The target is a NIPSNAP family containing protein from Nocardioides.

Target sequence: MQLRLRTYTLREGREAEFVERWNETLVPLRREVGFEVLGSWFSAATREFVWIVGWPGEGDYDAAEQAYYDSPLRAQVPWDAAEYVEAVDIRAVDDVFTAR

Starting nanobody, numbered sequentially along its chain: QVQLVESGGGSVQAGGSLRLSCVASGDTSKIQNMGWFRQAPGKEREGVAALRTKDGITYYADSVKGRFTVSLDNAKNTVYLQMNSLKPEDTALYYCAATSVIIKNLPSLAAAQYWGQGTQVTVSA

Folding the sequences together gives this model.
Amino acid sequence: MQLRLRTYTLREGREAEFVERWNETLVPLRREVGFEVLGSWFSAATREFVWIVGWPGEGDYDAAEQAYYDSPLRAQVPWDAAEYVEAVDIRAVDDVFTAR
Amino acid sequence: QVQLVESGGGSVQAGGSLRLSCVASGDTSKIQNMGWFRQAPGKEREGVAALRTKDGITYYADSVKGRFTVSLDNAKNTVYLQMNSLKPEDTALYYCAATSVIIKNLPSLAAAQYWGQGTQVTVSA
């Protein structure tokens, strides 16, 4: 499964609202279009929201991501992540946790 | 509240050059990154080049490095894409994009907030 580690520095004072909207809106939408959401974490000291999303389907992750952002379902989201997010770092990562 | 208008597309023979322009208007003071994406027929939209507006740090897709140059005129709120040594595979609809989010490593569609309508670039063999 192709994974992306996403680290969002959240705007000061907007952290809790973003987490609520991410849980209510973006997680169900990601799952509806075929992504897996593996987890999310928040560092209060750095205001960093960290989450991992995976594509288990056919083809490249970047193709699936493009289709997601081009979809009418994503366009219907009534809020803009840029209102909550100050900075973004997205990296391809591998799952190396073999001792489960 | 940001509008982006591209211009400078057209037809050119392989090996030729074109310069795209994208003028930003509206609430431009919060823009942190501007860049160019492209979409060829039957393919996904892909990032081509991006620029951080405050420090001028640039990023390029591997397929265009050494041939394309992104630049910014802050006084005109205009980002440019100078495309040299054009190839038929550069044929695409080119989009300007902008965001108020600081992108720390690679341009991402997750961060793109505003889009232009696109300008066609056609490179004939």

All structures and binding outcomes here are computed predictions, not measurements.

## Step 1

Problem: Does V101W/N105I/S108I/L109F, in the binder's CDR3 loop, favour binding or disfavour it?

Solution: Disfavours it, the model predicts. Originally, V101 rests against target A82, A87 and V88, N105 hydrogen-bonds to the backbone of target I90, S108 grazes that residue, and L109 meets target Q66 and Y69. The variant cannot be placed reliably, and no single change can be blamed. The starting design remains the current lead.

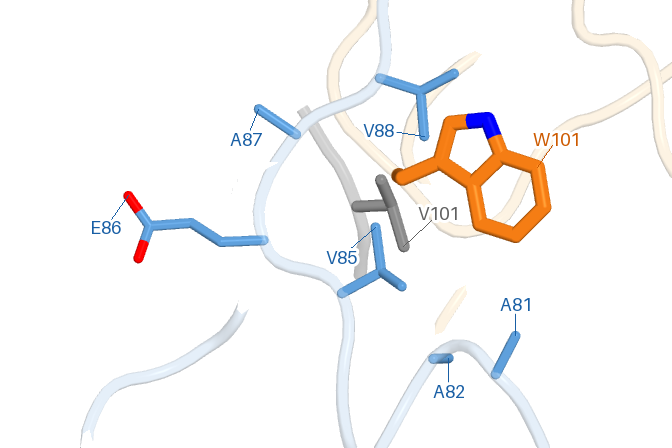
V101W near target A82, A87 and V88, with the old side chain gray, the new one orange and target residues blue. Here and below, any dashes link polar atoms that lie close in one sampled model; a bond that most other predictions lack is treated as absent in the text.

## Step 2

Problem: Does S100R/V101T/S108D/L109F bring about stronger binding than the current lead's?

Solution: No, predicted binding weakens. Binder S100 only brushes target R11 and A82 beforehand, while V101 and L109 supply packing. No dependable complex emerges to separate the effects of added charge and altered shape.

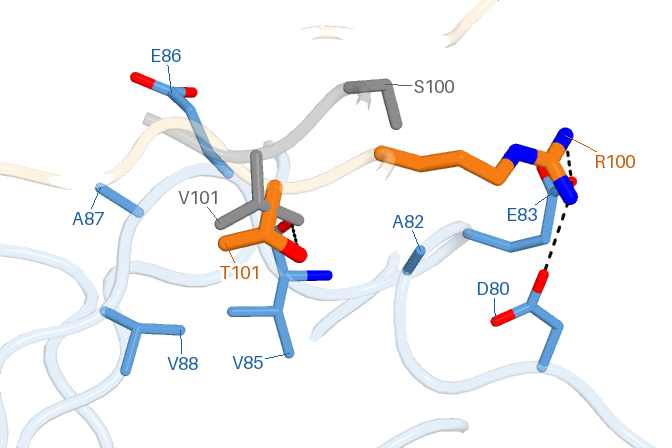
V101T and S100R near target D80, A82, E83 and V88.

## Step 3

Problem: Is A110R, in CDR3, harmful or helpful to the complex?

Solution: Very helpful, by prediction, and it becomes the current lead. A110 touches target Y69, whereas arginine reaches target helix residues D62 and E65, whose negative charge plausibly suits it. Binder N105 also gains a hydrogen bond to target D89, and binder S108 now meets target V88 and bonds to the I90 backbone. Binder L109 loses target Q66.

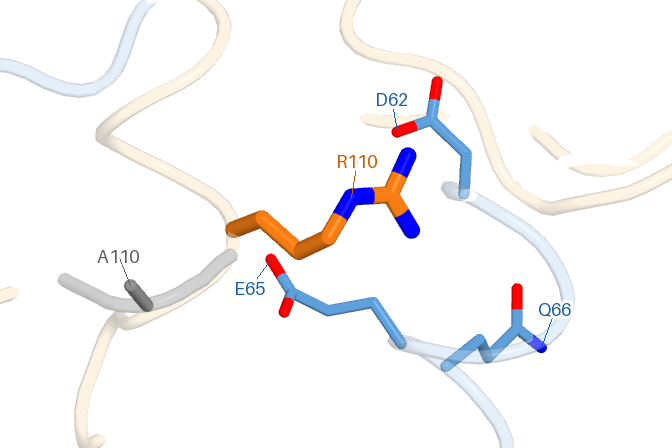
A110R near target D62, E65 and Q66, with the old binder overlaid on the new pose.

## Step 4

Problem: Quick sanity check on N105Y: gain, loss, or wash?

Solution: A large predicted loss. Asparagine hydrogen-bonds to target D89 and the I90 backbone, while the tyrosine variant has no reliable placement. The bulky ring probably cannot reproduce those close polar contacts.

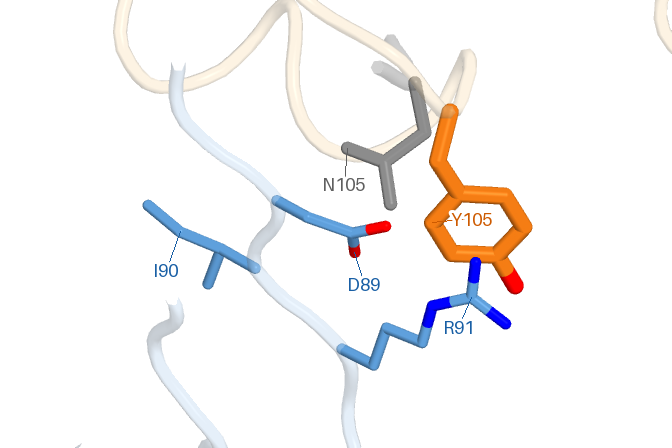
N105Y beside target D89, I90 and R91.

## Step 5

Problem: Does S108F favour binding or disfavour it?

Solution: Disfavours it in the model. Serine's contacts with target V88 and I90 vanish, and phenylalanine finds no lasting partner, suggesting it is too large here. Gains elsewhere do not compensate: binder R45 forms a salt bridge with target D70, and binder N105 and L106 lean on target D89 and I90, respectively.

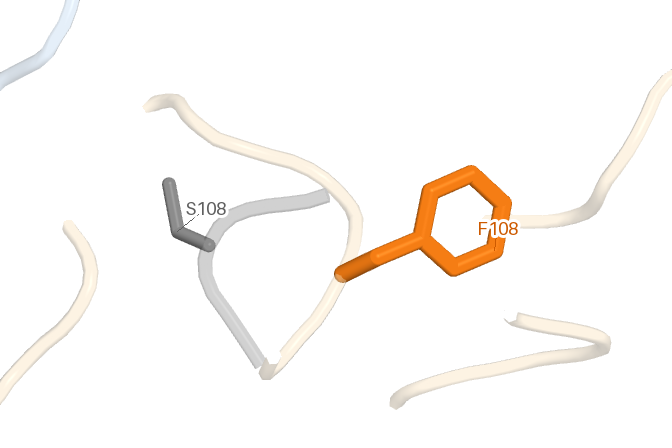
S108F, with the old binder overlaid on the new pose and no target residue near enough to draw.

## Step 6

Problem: Does N105A bring about stronger binding than the current lead's?

Solution: No, computed binding weakens sharply. Alanine cannot make asparagine's side-chain hydrogen bonds to target D89 and I90, and the binder's position becomes uncertain. Bulk alone therefore seems not to explain the tyrosine result.

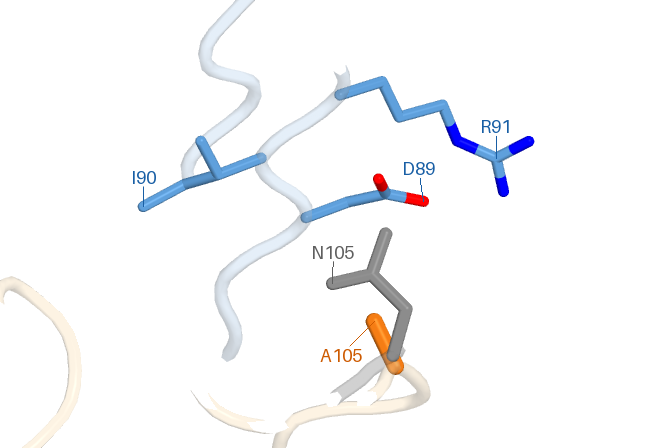
N105A overlaid on the earlier pose, beside target D89, I90 and R91.

## Step 7

Problem: Is N105G harmful or helpful to the complex?

Solution: Very harmful, as modelled. Glycine removes the side chain that bonds to target D89 and I90, and no convincing arrangement remains. Extra loop flexibility may contribute, but the missing polar group is the simpler inference.

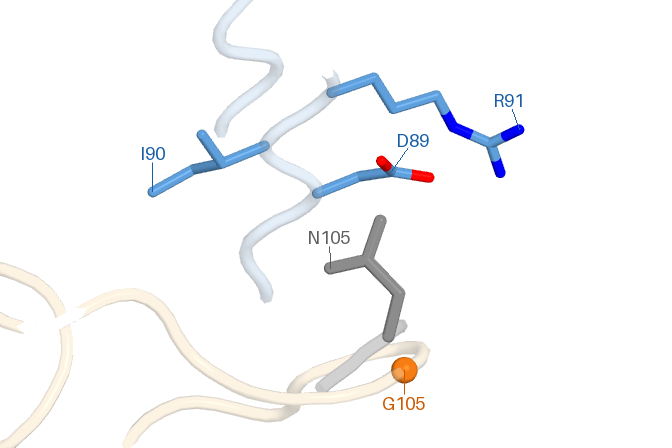
N105G overlaid on the earlier pose, near target D89, I90 and R91.

## Step 8

Problem: Quick check on N105D: gain, loss, or wash?

Solution: A predicted loss, though milder than with tyrosine, alanine or glycine. The hydrogen bonds to target D89 and I90 give way to a faint touch on I90. Aspartate keeps asparagine's shape but lacks its hydrogen-bond donor and may repel target D89. Binder K104 and S108 also lose packing against target V88, and S108 loses its bond to target I90, while binder R110 and A111 gain helix contacts.

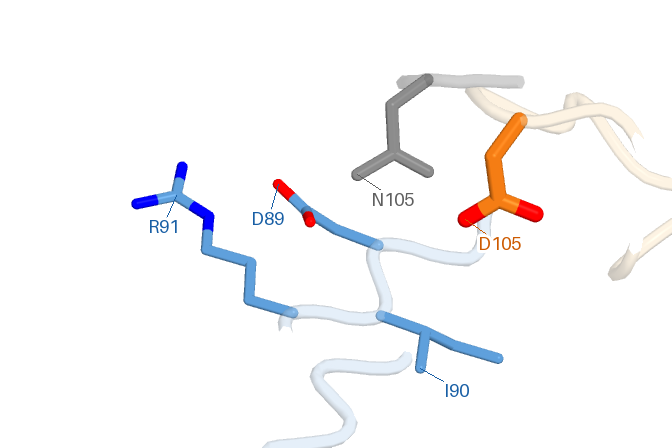
N105D beside target D89, I90 and R91.

## Step 9

Problem: Does S100G/V101P/I103L/N105D favour binding or disfavour it?

Solution: Strongly disfavours it, by prediction. In the current lead, the S100 backbone bonds to target R11, V101 covers a nonpolar patch and I103 skims target V88. The variant has no trustworthy binding geometry. N105D is unfavourable alone, and glycine and proline may further disturb the loop.

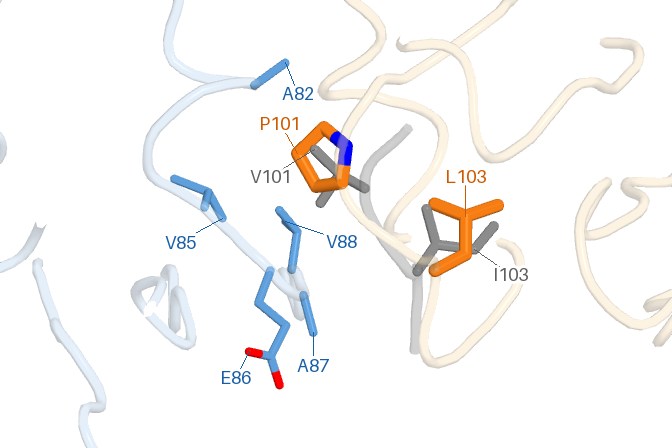
V101P and I103L near target A82, A87 and V88.

## Step 10

Problem: Does V101R bring about stronger binding than the current lead's?

Solution: No, much weaker binding is expected. Arginine keeps target A82 and V88 but trades A87 for V85, and binder Q113 loses its hydrogen bond to target D80. A long, charged side chain probably suits this nonpolar patch poorly.

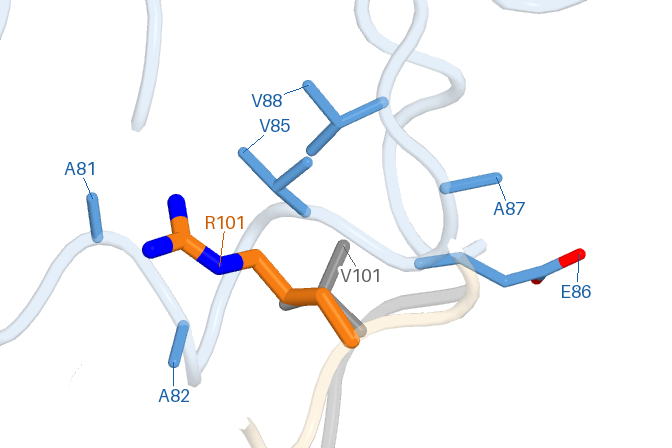
V101R near target A82, V85, A87 and V88.

## Step 11

Problem: Is I103S harmful or helpful to the complex?

Solution: Very harmful in the prediction. I103 hardly contacts target V88, yet the serine variant cannot be positioned with confidence. The contacts do not explain this; perhaps isoleucine supports the loop's own shape.

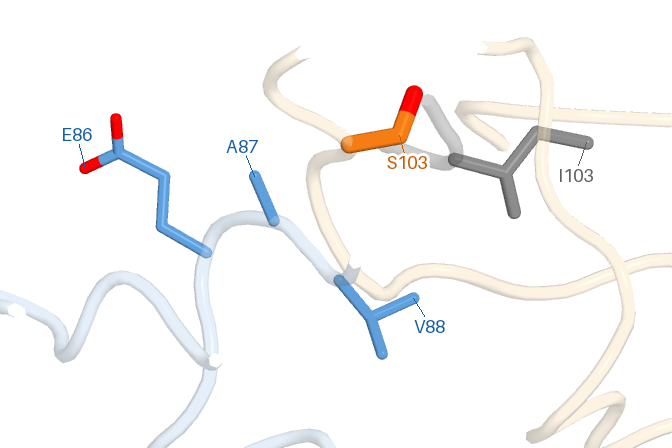
I103S overlaid on the earlier pose, near target E86, A87 and V88.

## Step 12

Problem: Quick sanity check on S100G/N105Y/P107T/S108G: gain, loss, or wash?

Solution: A large computed loss. Beforehand, S100 bonds to target R11, N105 and S108 bond to target I90, and P107 lightly touches it. Afterwards, no credible complex forms in the model. N105Y is very damaging alone, so the other changes cannot be judged.

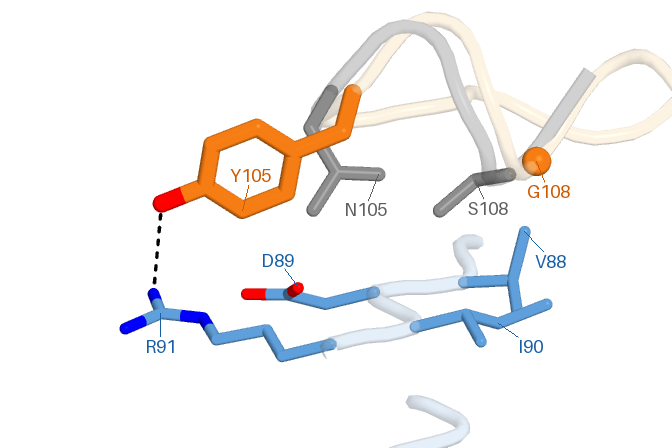
N105Y and S108G near target V88, D89 and I90.

## Step 13

Problem: Does Q113N, late in CDR3, favour binding or disfavour it?

Solution: Disfavours it, as computed. Glutamine hydrogen-bonds to target D80 and rests on A82. Asparagine, one carbon shorter, scarcely reaches D80, so length seems to matter. Binder V101 and K104 also lose packing against target A87 and V88, respectively.

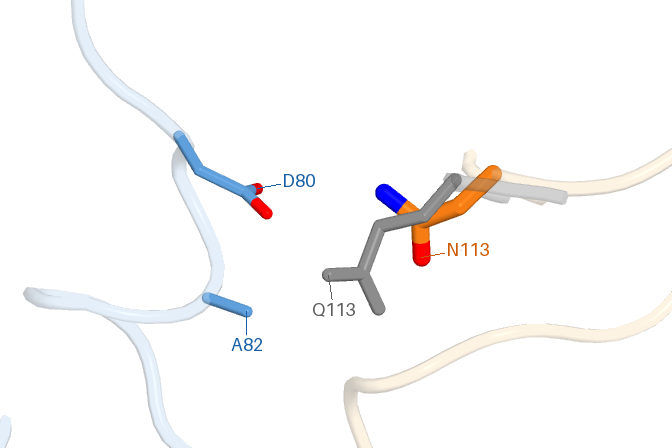
Q113N beside target D80 and A82.

## Step 14

Problem: Does I102T bring about stronger binding than the current lead's?

Solution: No, modelled binding weakens. Both residues pair backbone to backbone with target strand residues E86 and V88 and lie against A87. These unchanged contacts offer no explanation, though the smaller, more polar threonine may bury less nonpolar surface.

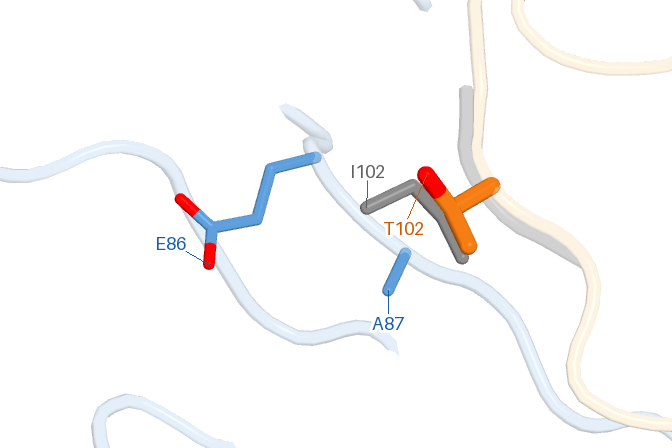
I102T beside target E86 and A87.

## Step 15

Problem: Is V101W/K104A/S108Y/R110N harmful or helpful to the complex?

Solution: Very harmful, the model predicts. Large rings replace small residues touching target V88, K104 loses the side chain lying along target V88 and D89, and the arginine facing target D62 and E65 disappears. The new contacts are uncertain, and any of these changes could contribute.

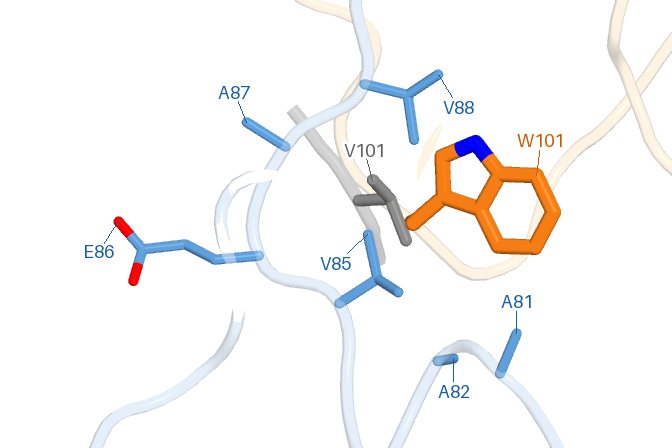
V101W near target A82, V85, A87 and V88.

## Step 16

Problem: Quick check on S108A: gain, loss, or wash?

Solution: A predicted gain, and it joins A110R in the current lead. Alanine gives up serine's hydrogen bond to the target I90 backbone but nestles against both V88 and I90. Binder N105 gains packing against target D89, as do binder R110 and A111 against target Y69. Together with S108F, this suggests a tight, nonpolar spot.

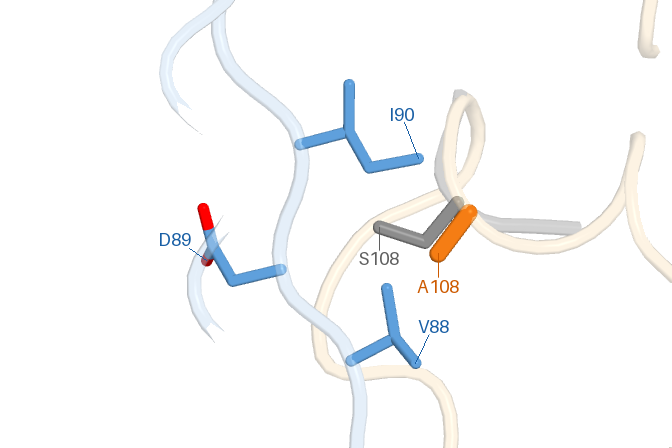
S108A beside target V88, D89 and I90.

## Step 17

Problem: Does K30R/S100K/V101I/A111M, spanning CDR1 and CDR3, favour binding or disfavour it?

Solution: Favours it, by prediction, and all four changes enter the current lead. K30 has no steady partner, whereas R30 forms a salt bridge with target E83, albeit near the like-charged target R11. K100 keeps the backbone bond to target R11, adds salt bridges to D80 and E83, and rests on A82. I101 extends valine's nonpolar contacts to target V85. M111 exchanges target Y69 for Y8, V88 and I90. Binder Q113 loses its bond to target D80. Charge pairing and fuller packing may both help, but no change is isolated.

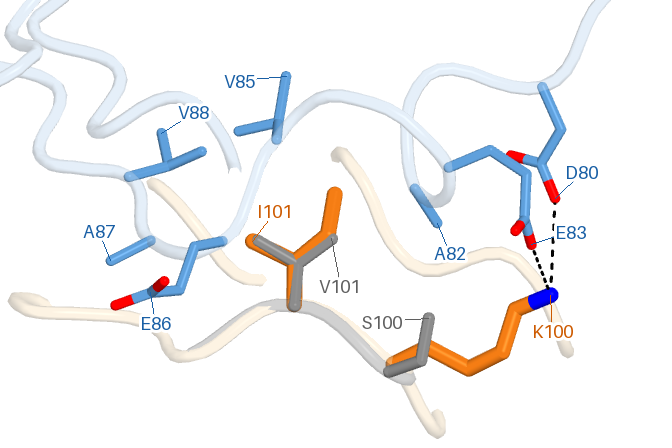
V101I and S100K near target D80, E83, V85 and V88.

## What this target wants

The best design carries K30R/S100K/V101I/S108A/A110R/A111M and is predicted to bind far better than the starting nanobody, with a confidently modelled interface.

Final sequence: QVQLVESGGGSVQAGGSLRLSCVASGDTSRIQNMGWFRQAPGKEREGVAALRTKDGITYYADSVKGRFTVSLDNAKNTVYLQMNSLKPEDTALYYCAATKIIIKNLPALRMAQYWGQGTQVTVSA

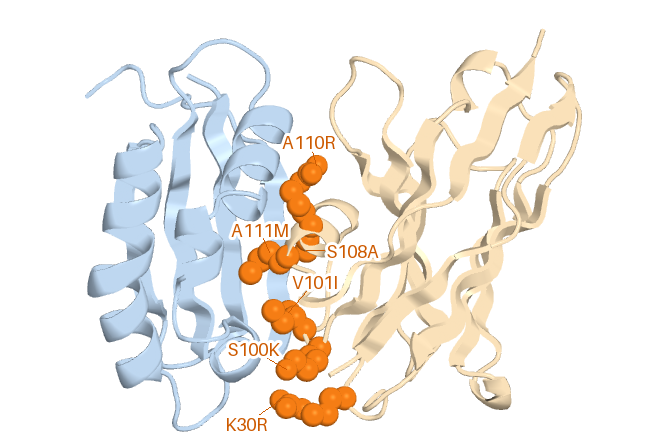
The whole final complex, with the target pale blue, the binder pale orange and side chains that differ from the start as orange spheres.

The predictions favour a CDR3 that runs along the target strand from E86 to I90, held by the backbones of binder I102 and K104. They prefer isoleucine to the polar replacements tried at binder positions 102 and 103. At 105, asparagine, a compact hydrogen-bond donor, beats every alternative tried.

Nonpolar side chains appear to need the right size: valine or isoleucine at binder 101, and alanine at 108. Methionine at 111 fits against target Y8, V88 and I90, although it is tested only alongside other changes.

Around this core, the predictions favour positive charge facing the target's acidic residues. The clearest case is binder R110 near target E65. Binder K100 and R30, by the target's D80 and E83 patch, have support only as part of a group.

The predictions argue against replacing binder N105, putting arginine at 101 or a large ring at 108, and shortening Q113. They also warn against treating a residue such as binder I103 as dispensable because it makes little contact.